The starting design is an antibody Fv modelled against ThiS, a sulfur carrier protein from Actinomycetes, and it sits on the target mainly through CDR-H2 and CDR-H3. All structures and binding outcomes here are computed predictions, not measurements.

Target: MSRMQLVVNAVTADVDDAATIADVVRDLAGIAEPRGVAVALNGAVVPKASWAETRPADGDTIDVLTAVQGG

Starting design: VH: QVQLVQSGAEVKKPGASVKVSCKASGYTFTDYSMNWVRQAPRQGLEWMGMIFPGSGLTRYAQKFKDRVTMTRDTSTSTVYMELSSLRSEDTAVYYCARGKPVLPFLYVFDYWGQGTLVTVSS VL: DIVMTQTPLSLSVTPGQPASISCRSSESLQFLEDIYALYWYLHKPGQPPQLLIYLASNRASGVPDRFSGSGSGTDFTLKISRVEAEDVGVYYCMQNFPGLTTFGGGTKVEIK

This is the structural model for those sequences.
């Protein structure tokens, strides 16, 4: 399986190159039904309806935030 | 009855590689991360990295990043940790540990394998 | 990587007496208000490590109430109110924020 490298919440992660935003959110956030989770891919918001069909590319930056992480 | 069963002890020469397996049962394999932690003789616990079996996502501790590879086979519910370019300092007991989320991004190691002794000697 | 420093390196405790173990991190472990990414494990020889405390102060299921965790920011403490023979082993603090895990060096607890 080909792999790609992403930067997720400022930490490097290696994933299968077929991975979707939905896969990354489930794995990193640890939630099957993520409420109050926002995702940005290279600074652009990815709507939840698009997570399962959005595939990042090698070197992409993903920011995953939860509503409970507010400052 | 979550179980993590690891492959048996290994003896290796410096410069070789070792691949340790961890077979999971009793839960949905793709719902939890799998982590590798080692303990050298008279030393503490040292986290090496993790894999999420669903997507294959891996993260490695900086110390091991260039020498460790973690993979999985979802058809057998098994994860693998391969450590290359072995040195005598890599002699340790290697554990797999299931990561259970307690909050988004935060997890505990709730079930551990029995440990695999890897001995590196000339 | 966040460095986790435990003190003392070892304790020798009379049965029934209290014990206290300190863990200091090189960076704040605050994840949210009153939520800290700090955990305590007990490792007995011949057994896998056992989770005792998660998120600084919550006891894991089945852990006796003589174990308690406290602290905030970079300074955390595990207390055992009355040490019993079964509490012997090496205690580790662990952190996992912002995304990589590190363990403290361990504190060996013995009965004298």
């Amino acid at each position: 399986m080909s792999r790609m490298q992403l930067v997720v919440n400022a930490v490097t992660a290696d994933v299968d190159d077929a991975a979707t935003i939905a896969d990354v959110v489930r794995d990193l956030a640890g939630i099957a039904e993520p409420r109050g989770v926002a995702v940005a891919l290279n600074g652009a918001v990815v709507p939840k309806a698009s997570w399962a069909e959005t595939r990042p590319a090698d070197g992409d930056t993903i920011d995953v935030l939860t509503a409970v992480q507010g400052g | 009855q979550v179980q993590l069963v690891q492959s048996g002890a290994e003896v290796k020469k410096p410069g070789a590689s070792v691949k340790v397996s961890c077979k999971a049962s009793g839960y949905t394999f793709t719902d939890y991360s799998m982590n590798w932690v080692r303990q050298a003789p008279r030393q503490g616990l040292e986290w090496m990295g993790m894999i999420f079996p669903g997507s294959g996502l891996t993260r490695y501790a900086q110390k091991f990043k260039d020498r460790v590879t973690m993979t999985r086979d979802t058809s057998t519910s098994t994860v693998y940790m391969e450590l290359s370019s072995l040195r005598s300092e890599d002699t340790a007991v290697y554990y797999c540990a299931r990561g259970k989320p307690v909050l988004p991004f935060l997890y505990v190691f709730d079930y551990w394998g029995q440990g695999t002794l890897v001995t590196v000697s000339s | 990587d966040i460095v986790m420093t435990q003190t003392p390196l070892s304790l020798s405790v009379t049965p029934g007496q209290p014990a206290s173990i300190s863990c200091r991190s090189s960076e704040s472990l605050q994840f949210l208000e009153d939520i800290y990414a700090l955990y305590w494990y007990l490792h007995k020889p011949g057994q896998p490590p056992q989770l005792l405390i998660y998120l600084a102060s919550n006891r894991a299921s089945g852990v006796p109430d003589r174990f308690s965790g406290s602290g905030s920011g970079t300074d955390f403490t595990l207390k055992i109110s009355r040490v019993e023979a079964e509490d012997v082993g090496v205690y580790y603090c662990m952190q996992n924020f912002p995304g990589l895990t590190t363990f403290g060096g361990g504190t060996k607890v013995e009965i004298k």

Numbering is sequential along each chain. In CDR-H2, heavy-chain F52 and L57 cover a patch formed by target A13, V15, D27 and L28, while heavy-chain T58 pairs backbones with the target strand at D14. In CDR-H3, heavy-chain F105 rests against target L28, A29 and V64. The light chain adds contacts with target V11 and V68.

## Heavy-chain F52L

Predicted binding is much weaker with heavy-chain F52L. The phenylalanine lies against target D27 and L28, and the mutant has no reliable pose. Leucine keeps the hydrophobicity but probably cannot replace the ring's broad, flat face.

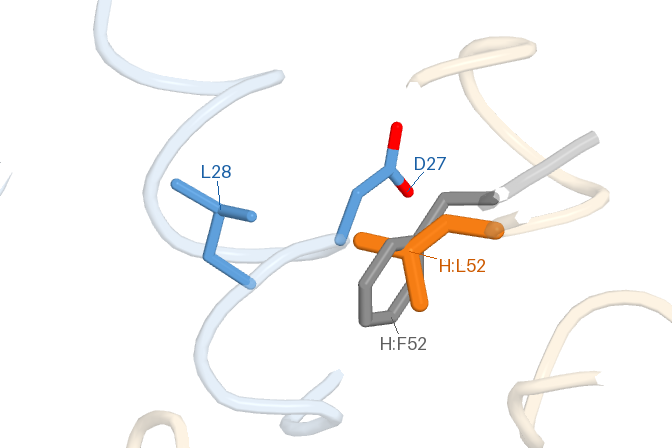
Heavy-chain F52L beside target D27 and L28, with the old side chain gray, the new one orange and target residues blue. Dashes in these pictures mark polar contacts in a single prediction; the text follows the consensus of the predictions, so the two can differ.

## Heavy-chain F52M and G54D

Heavy-chain F52M with G54D ranks far lower than the start. The same ring is removed, an acid replaces a glycine that only grazes target R26, and no convincing complex forms. Losing the ring may be enough, though the aspartate could contribute.

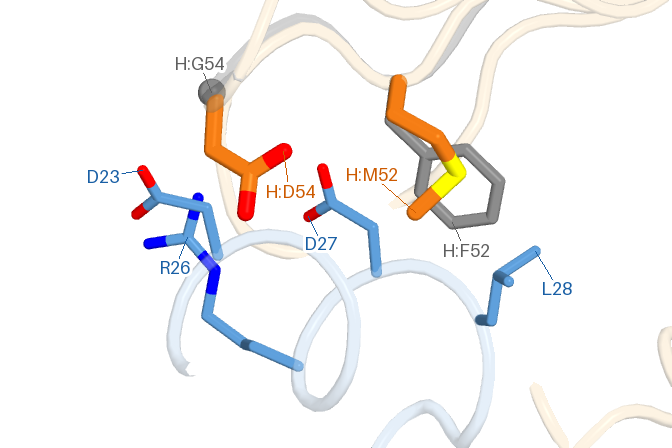
Heavy-chain F52M and G54D, overlaid on the earlier pose, with target D23, R26, D27 and L28.

## Heavy-chain G56L and L57D

The calculation strongly disfavors heavy-chain G56L with L57D. Originally, the glycine backbone hydrogen-bonds to target R3 and the leucine covers target A13 and V15. The mutant cannot be placed reliably, perhaps because a charge suits that nonpolar patch poorly or because the loop needs glycine's flexibility.

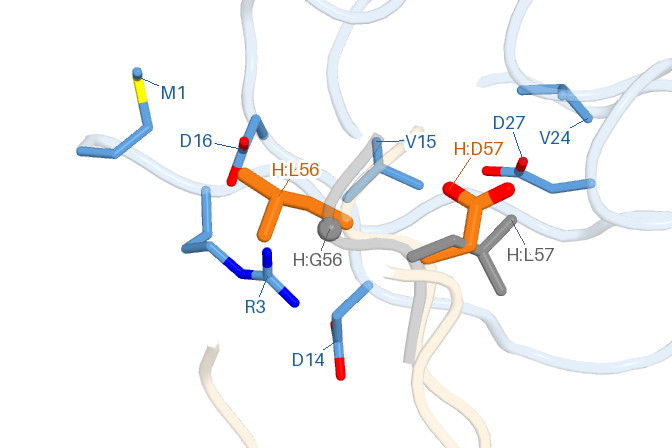
Heavy-chain G56L and L57D, overlaid on the earlier pose, near target R3, V15 and D16.

## Heavy-chain R59Y

Predicted binding is much stronger with heavy-chain R59Y. The CDR-H2 arginine touches target V11 and hydrogen-bonds to the V8 backbone. Tyrosine gives up that bond but spans target V11, A13 and L28, a hydrophobic surface that plausibly suits a ring better than a charge. Although heavy-chain L57 loses target A13 and heavy-chain F105 loses target A29, this becomes the working design.

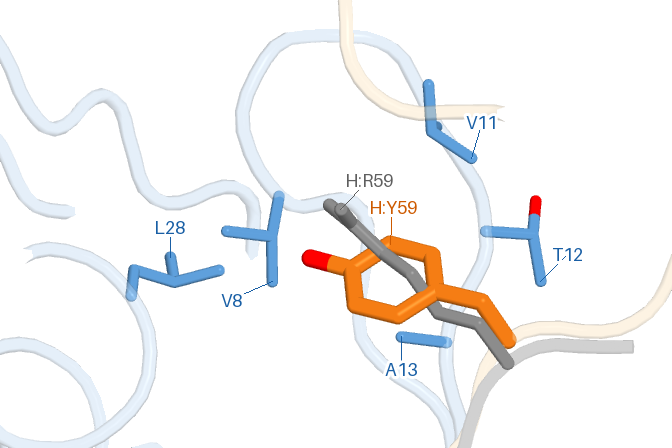
Heavy-chain R59Y with target V8, V11, A13 and L28.

## Heavy-chain S55N and L57W

Heavy-chain S55N with L57W comes out ahead in the prediction. Where leucine touches target V15 and L28, tryptophan spreads across V15, D16, A19, D23, V24 and D27 and hydrogen-bonds to D16. Asparagine keeps a hydrogen bond to target D27 but drops serine's backbone bonds to D16 and D27.

The pose shifts, giving heavy-chain Y59 a hydrogen bond to target D27 and separating heavy-chain R72 from the like-charged target R3. The large indole is a plausible source of the gain, but neither mutation is tested alone. Both join the working design.

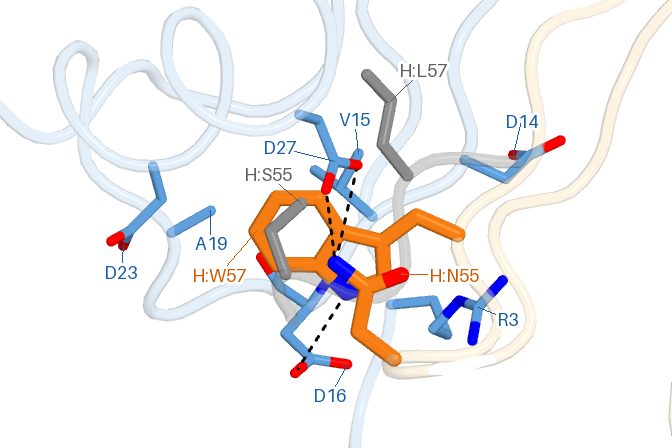
Heavy-chain S55N and L57W with target V15, D16, A19, D23 and D27.

## Heavy-chain F105N

Heavy-chain F105N is predicted to be strongly deleterious. In the working design, this ring nestles among target V25, L28, A29, P34, V37 and V64. Asparagine keeps the backbone pairing with target A29 and adds a hydrogen bond there, but loses the other packing, apparently a poor trade in so nonpolar a pocket.

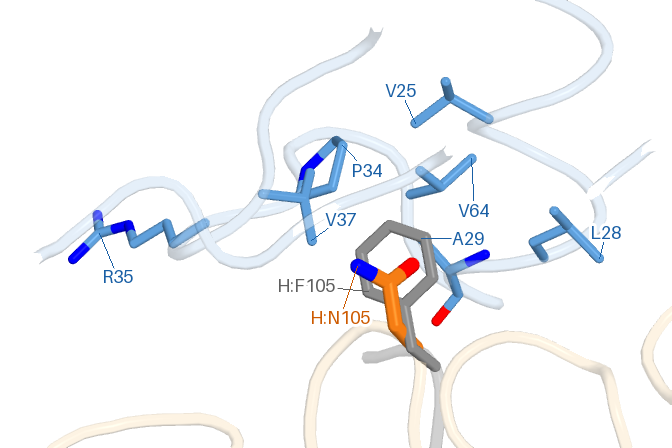
Heavy-chain F105N among target V25, L28, A29, P34, V37 and V64.

## Heavy-chain W57L and K100E

The mutant carrying heavy-chain W57L and K100E ranks far lower. It gives up the tryptophan's wide footprint and has no dependable pose. The CDR-H3 lysine makes no consistent target contact, but reversing its charge could still matter, so the cause remains unassigned.

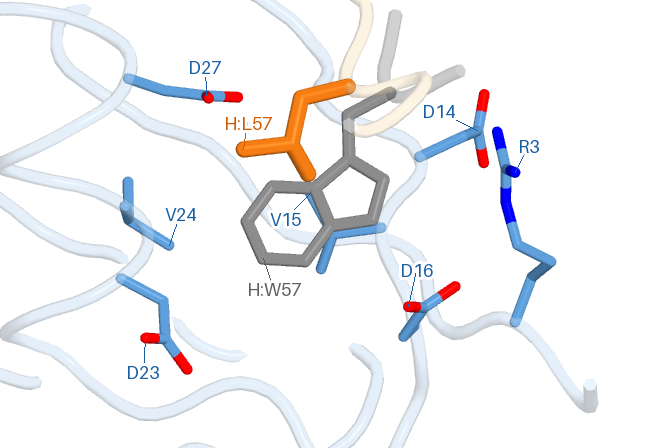
Heavy-chain W57L, overlaid on the earlier pose, with target V15, D16, D23, V24 and D27.

## Heavy-chain W57I

On its own, heavy-chain W57I makes predicted binding much weaker, and the docking becomes uncertain. Isoleucine cannot match the indole's reach or its hydrogen bond to target D16. Since leucine supports a pose in earlier designs, isoleucine's branching near the backbone or the changed neighboring residues may also matter.

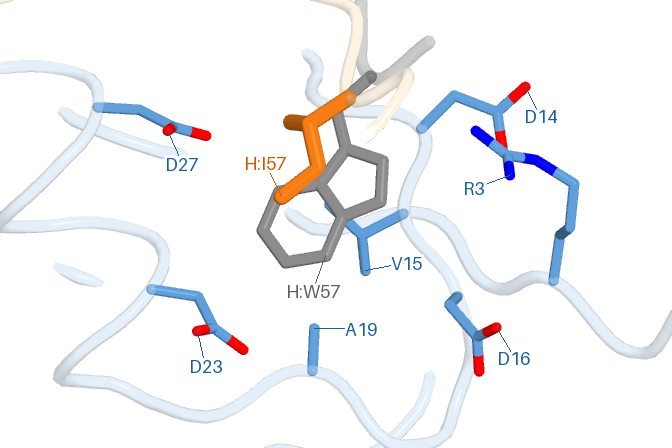
Heavy-chain W57I with target V15, D16, A19, D23 and D27.

## Heavy-chain P101M

Heavy-chain P101M falls far behind in the prediction. This CDR-H3 proline lies against the target loop at G30 and I31, and methionine yields no trustworthy pose. Proline's rigidity may hold CDR-H3 in a shape that a flexible residue cannot maintain.

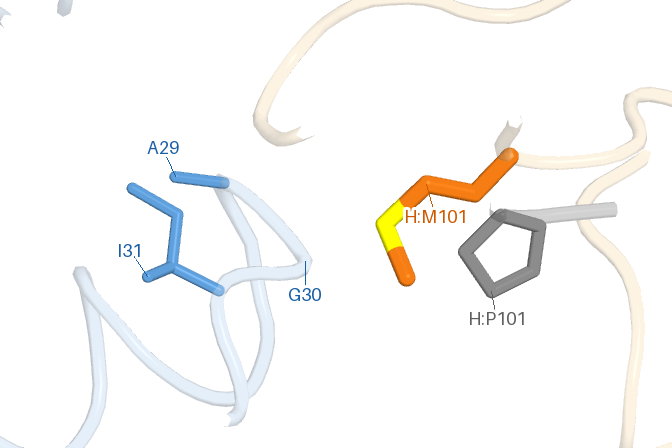
Heavy-chain P101M beside target A29, G30 and I31.

## Light-chain F97K

Light-chain F97K is predicted to be roughly neutral. The CDR-L3 phenylalanine touches target T66 and Q69, whereas lysine finds no lasting partner, suggesting that this packing contributes little. The working design keeps phenylalanine.

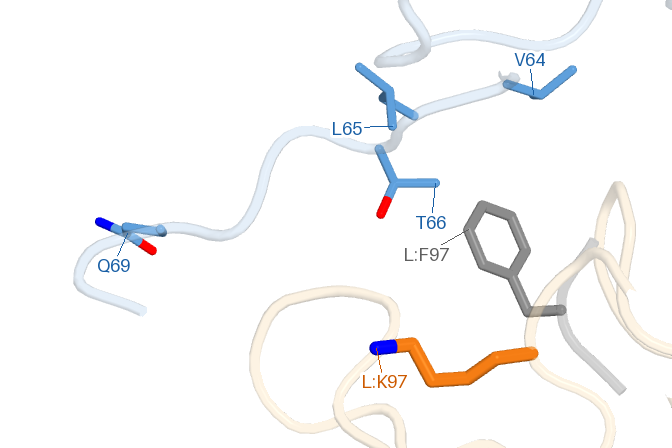
Light-chain F97K near target T66 and Q69.

## Heavy-chain T58R and light-chain L32I

Heavy-chain T58R with light-chain L32I ranks about level with the working design. Arginine preserves the backbone pairing with target D14 and adds a salt bridge to it, but also approaches target R3, so attraction and repulsion may cancel. In CDR-L1, isoleucine exchanges a glancing contact with target V68 for one with T66. Neither mutation is kept.

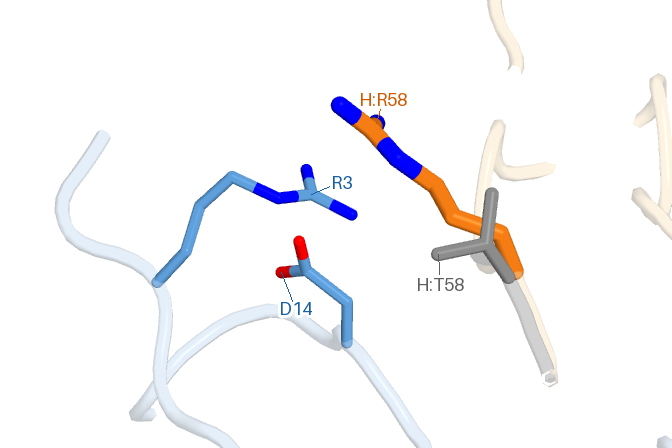
Heavy-chain T58R with target R3 and D14.

## Heavy-chain T58W and P104Q

Together, heavy-chain T58W and P104Q are strongly disfavored by the calculation. The threonine pairs with target D14 and the proline rests on target I31, while the mutant's placement is unresolved. Bulk beside the strand or a loosened CDR-H3 could each be responsible.

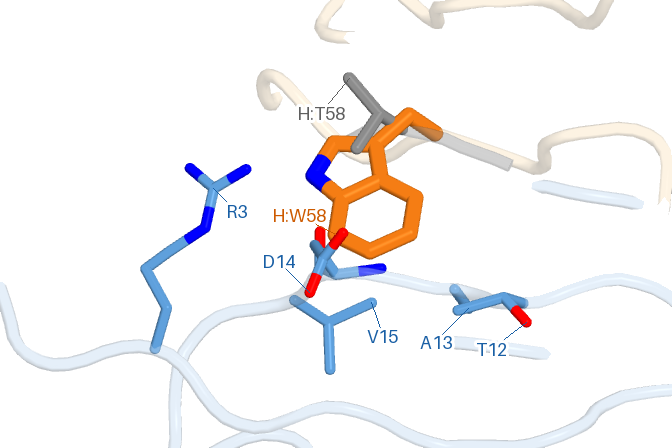
Heavy-chain T58W, overlaid on the earlier pose, with target R3 and T12 through V15.

## Heavy-chain P101L

With heavy-chain P101L, predicted binding is much weaker. Leucine retains target G30 but loses I31. CDR-H2 also rearranges: it gains contacts with target L28 and R3, but heavy-chain N55 and Y59 lose their hydrogen bonds to target D27. Taken with the methionine result, this suggests that proline helps position the wider interface.

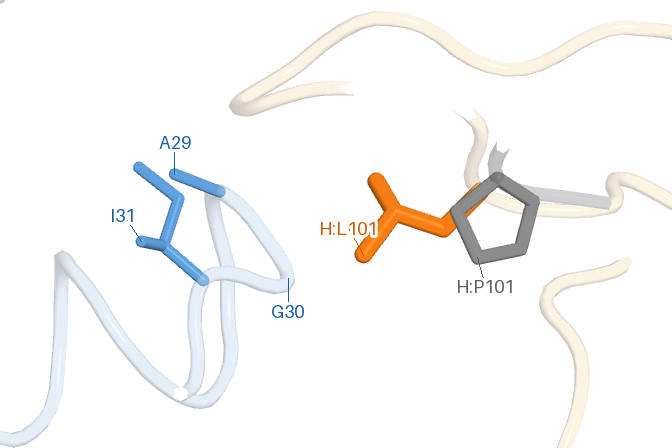
Heavy-chain P101L beside target A29, G30 and I31.

## Heavy-chain Y107G

Heavy-chain Y107G ranks far lower. The CDR-H3 tyrosine leans on target L28 and hydrogen-bonds to the backbone of L28 and G30. Glycine removes that side chain and probably slackens the loop, and no credible pose remains.

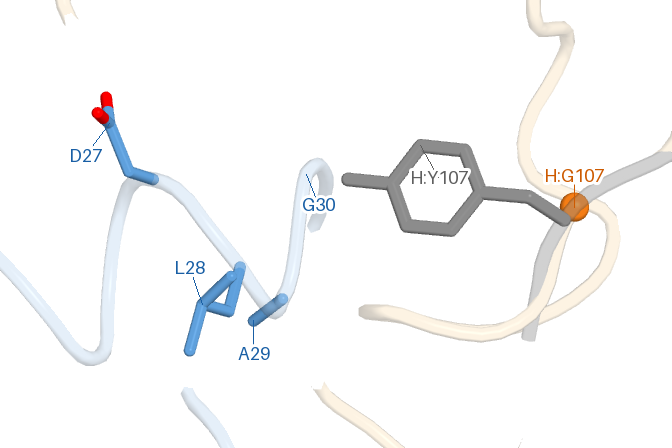
Heavy-chain Y107G, overlaid on the earlier pose, with target D27 through G30.

## Light-chain F31L and P98L

Light-chain F31L with P98L is predicted to be highly deleterious. The phenylalanine contacts target T66, while the proline touches target V64 and hydrogen-bonds through its backbone to target N9. The mutant has no settled pose, so the light chain appears to matter, though the two effects cannot be separated.

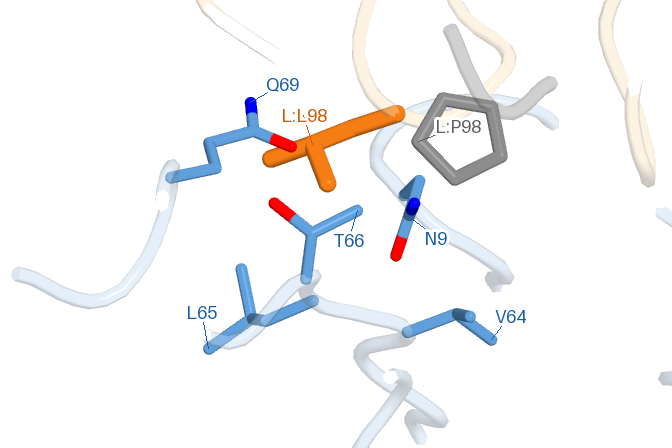
Light-chain P98L, overlaid on the earlier pose, near target N9, V64 and T66.

## Heavy-chain T58D

The prediction puts heavy-chain T58D far behind. Threonine's backbone pairing holds this position beside target D14, and with aspartate the complex is no longer reliably modelled. Repulsion between the acids is a reasonable inference, consistent with arginine being tolerated here.

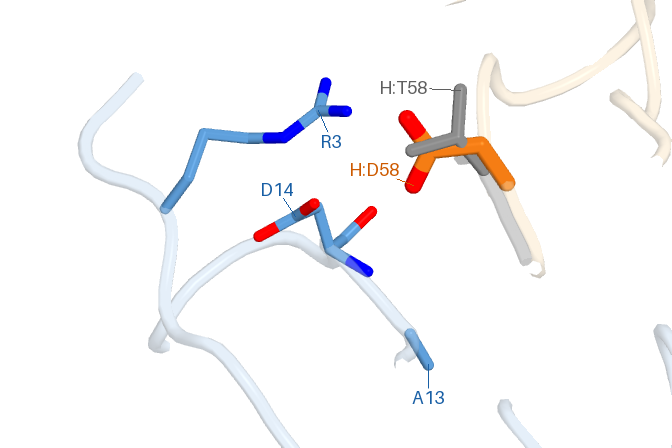
Heavy-chain T58D, overlaid on the earlier pose, with target R3, A13 and D14.

## Heavy-chain F105L

Heavy-chain F105L is heavily disfavored by the calculation. Leucine reaches target L28, V64 and L65 but no longer covers V25, A29, P34 or V37, and heavy-chain Y107 loses its hydrogen bonds to the target backbone. Hydrophobicity alone seems insufficient without the ring's size and shape.

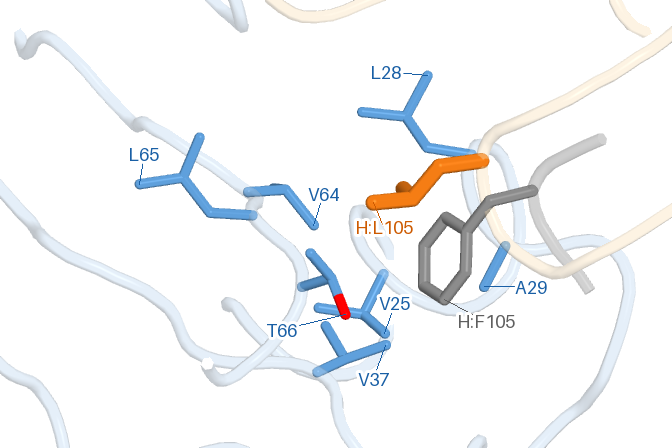
Heavy-chain F105L among target V25, L28, A29, V37, V64 and L65.

## The final design

The best design carries heavy-chain S55N, L57W and R59Y. It ranks far higher than the start, and its interface is predicted with confidence.

Final design: VH: QVQLVQSGAEVKKPGASVKVSCKASGYTFTDYSMNWVRQAPRQGLEWMGMIFPGNGWTYYAQKFKDRVTMTRDTSTSTVYMELSSLRSEDTAVYYCARGKPVLPFLYVFDYWGQGTLVTVSS VL: DIVMTQTPLSLSVTPGQPASISCRSSESLQFLEDIYALYWYLHKPGQPPQLLIYLASNRASGVPDRFSGSGSGTDFTLKISRVEAEDVGVYYCMQNFPGLTTFGGGTKVEIK

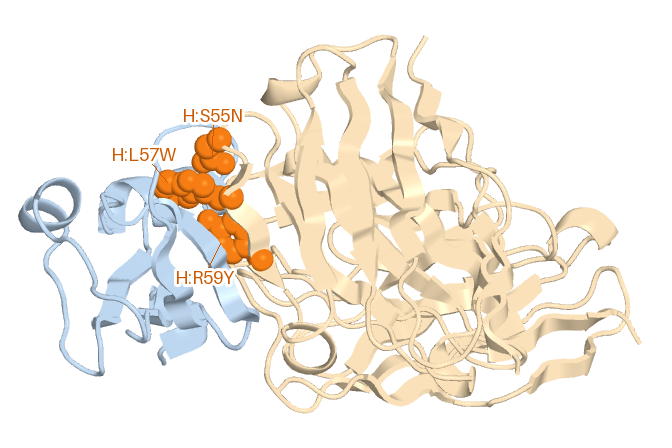
The final complex, with the target pale blue, the binder pale orange and side chains that differ from the start as orange spheres.

Against this target, the predictions favor large aromatics on the nonpolar surface around target L28. On the heavy chain, that means F52 against target D27, W57 reaching from target V15 to the helix, Y59 over target V11 and A13, F105 in the pocket by target V37 and V64, and Y107 at the helix end. The tryptophan and both tyrosines supply hydrogen bonds as well as packing.

The predictions also favor keeping proline at heavy-chain 101 and the backbone pairing at heavy-chain 58, where threonine or arginine fits. Light-chain 97 and 32 tolerate the changes tried, while light-chain F31 and P98 are best retained until tested separately. The changes to avoid, by these calculations, are replacing the heavy-chain interface rings with aliphatic or small polar residues and placing an acid beside target D14.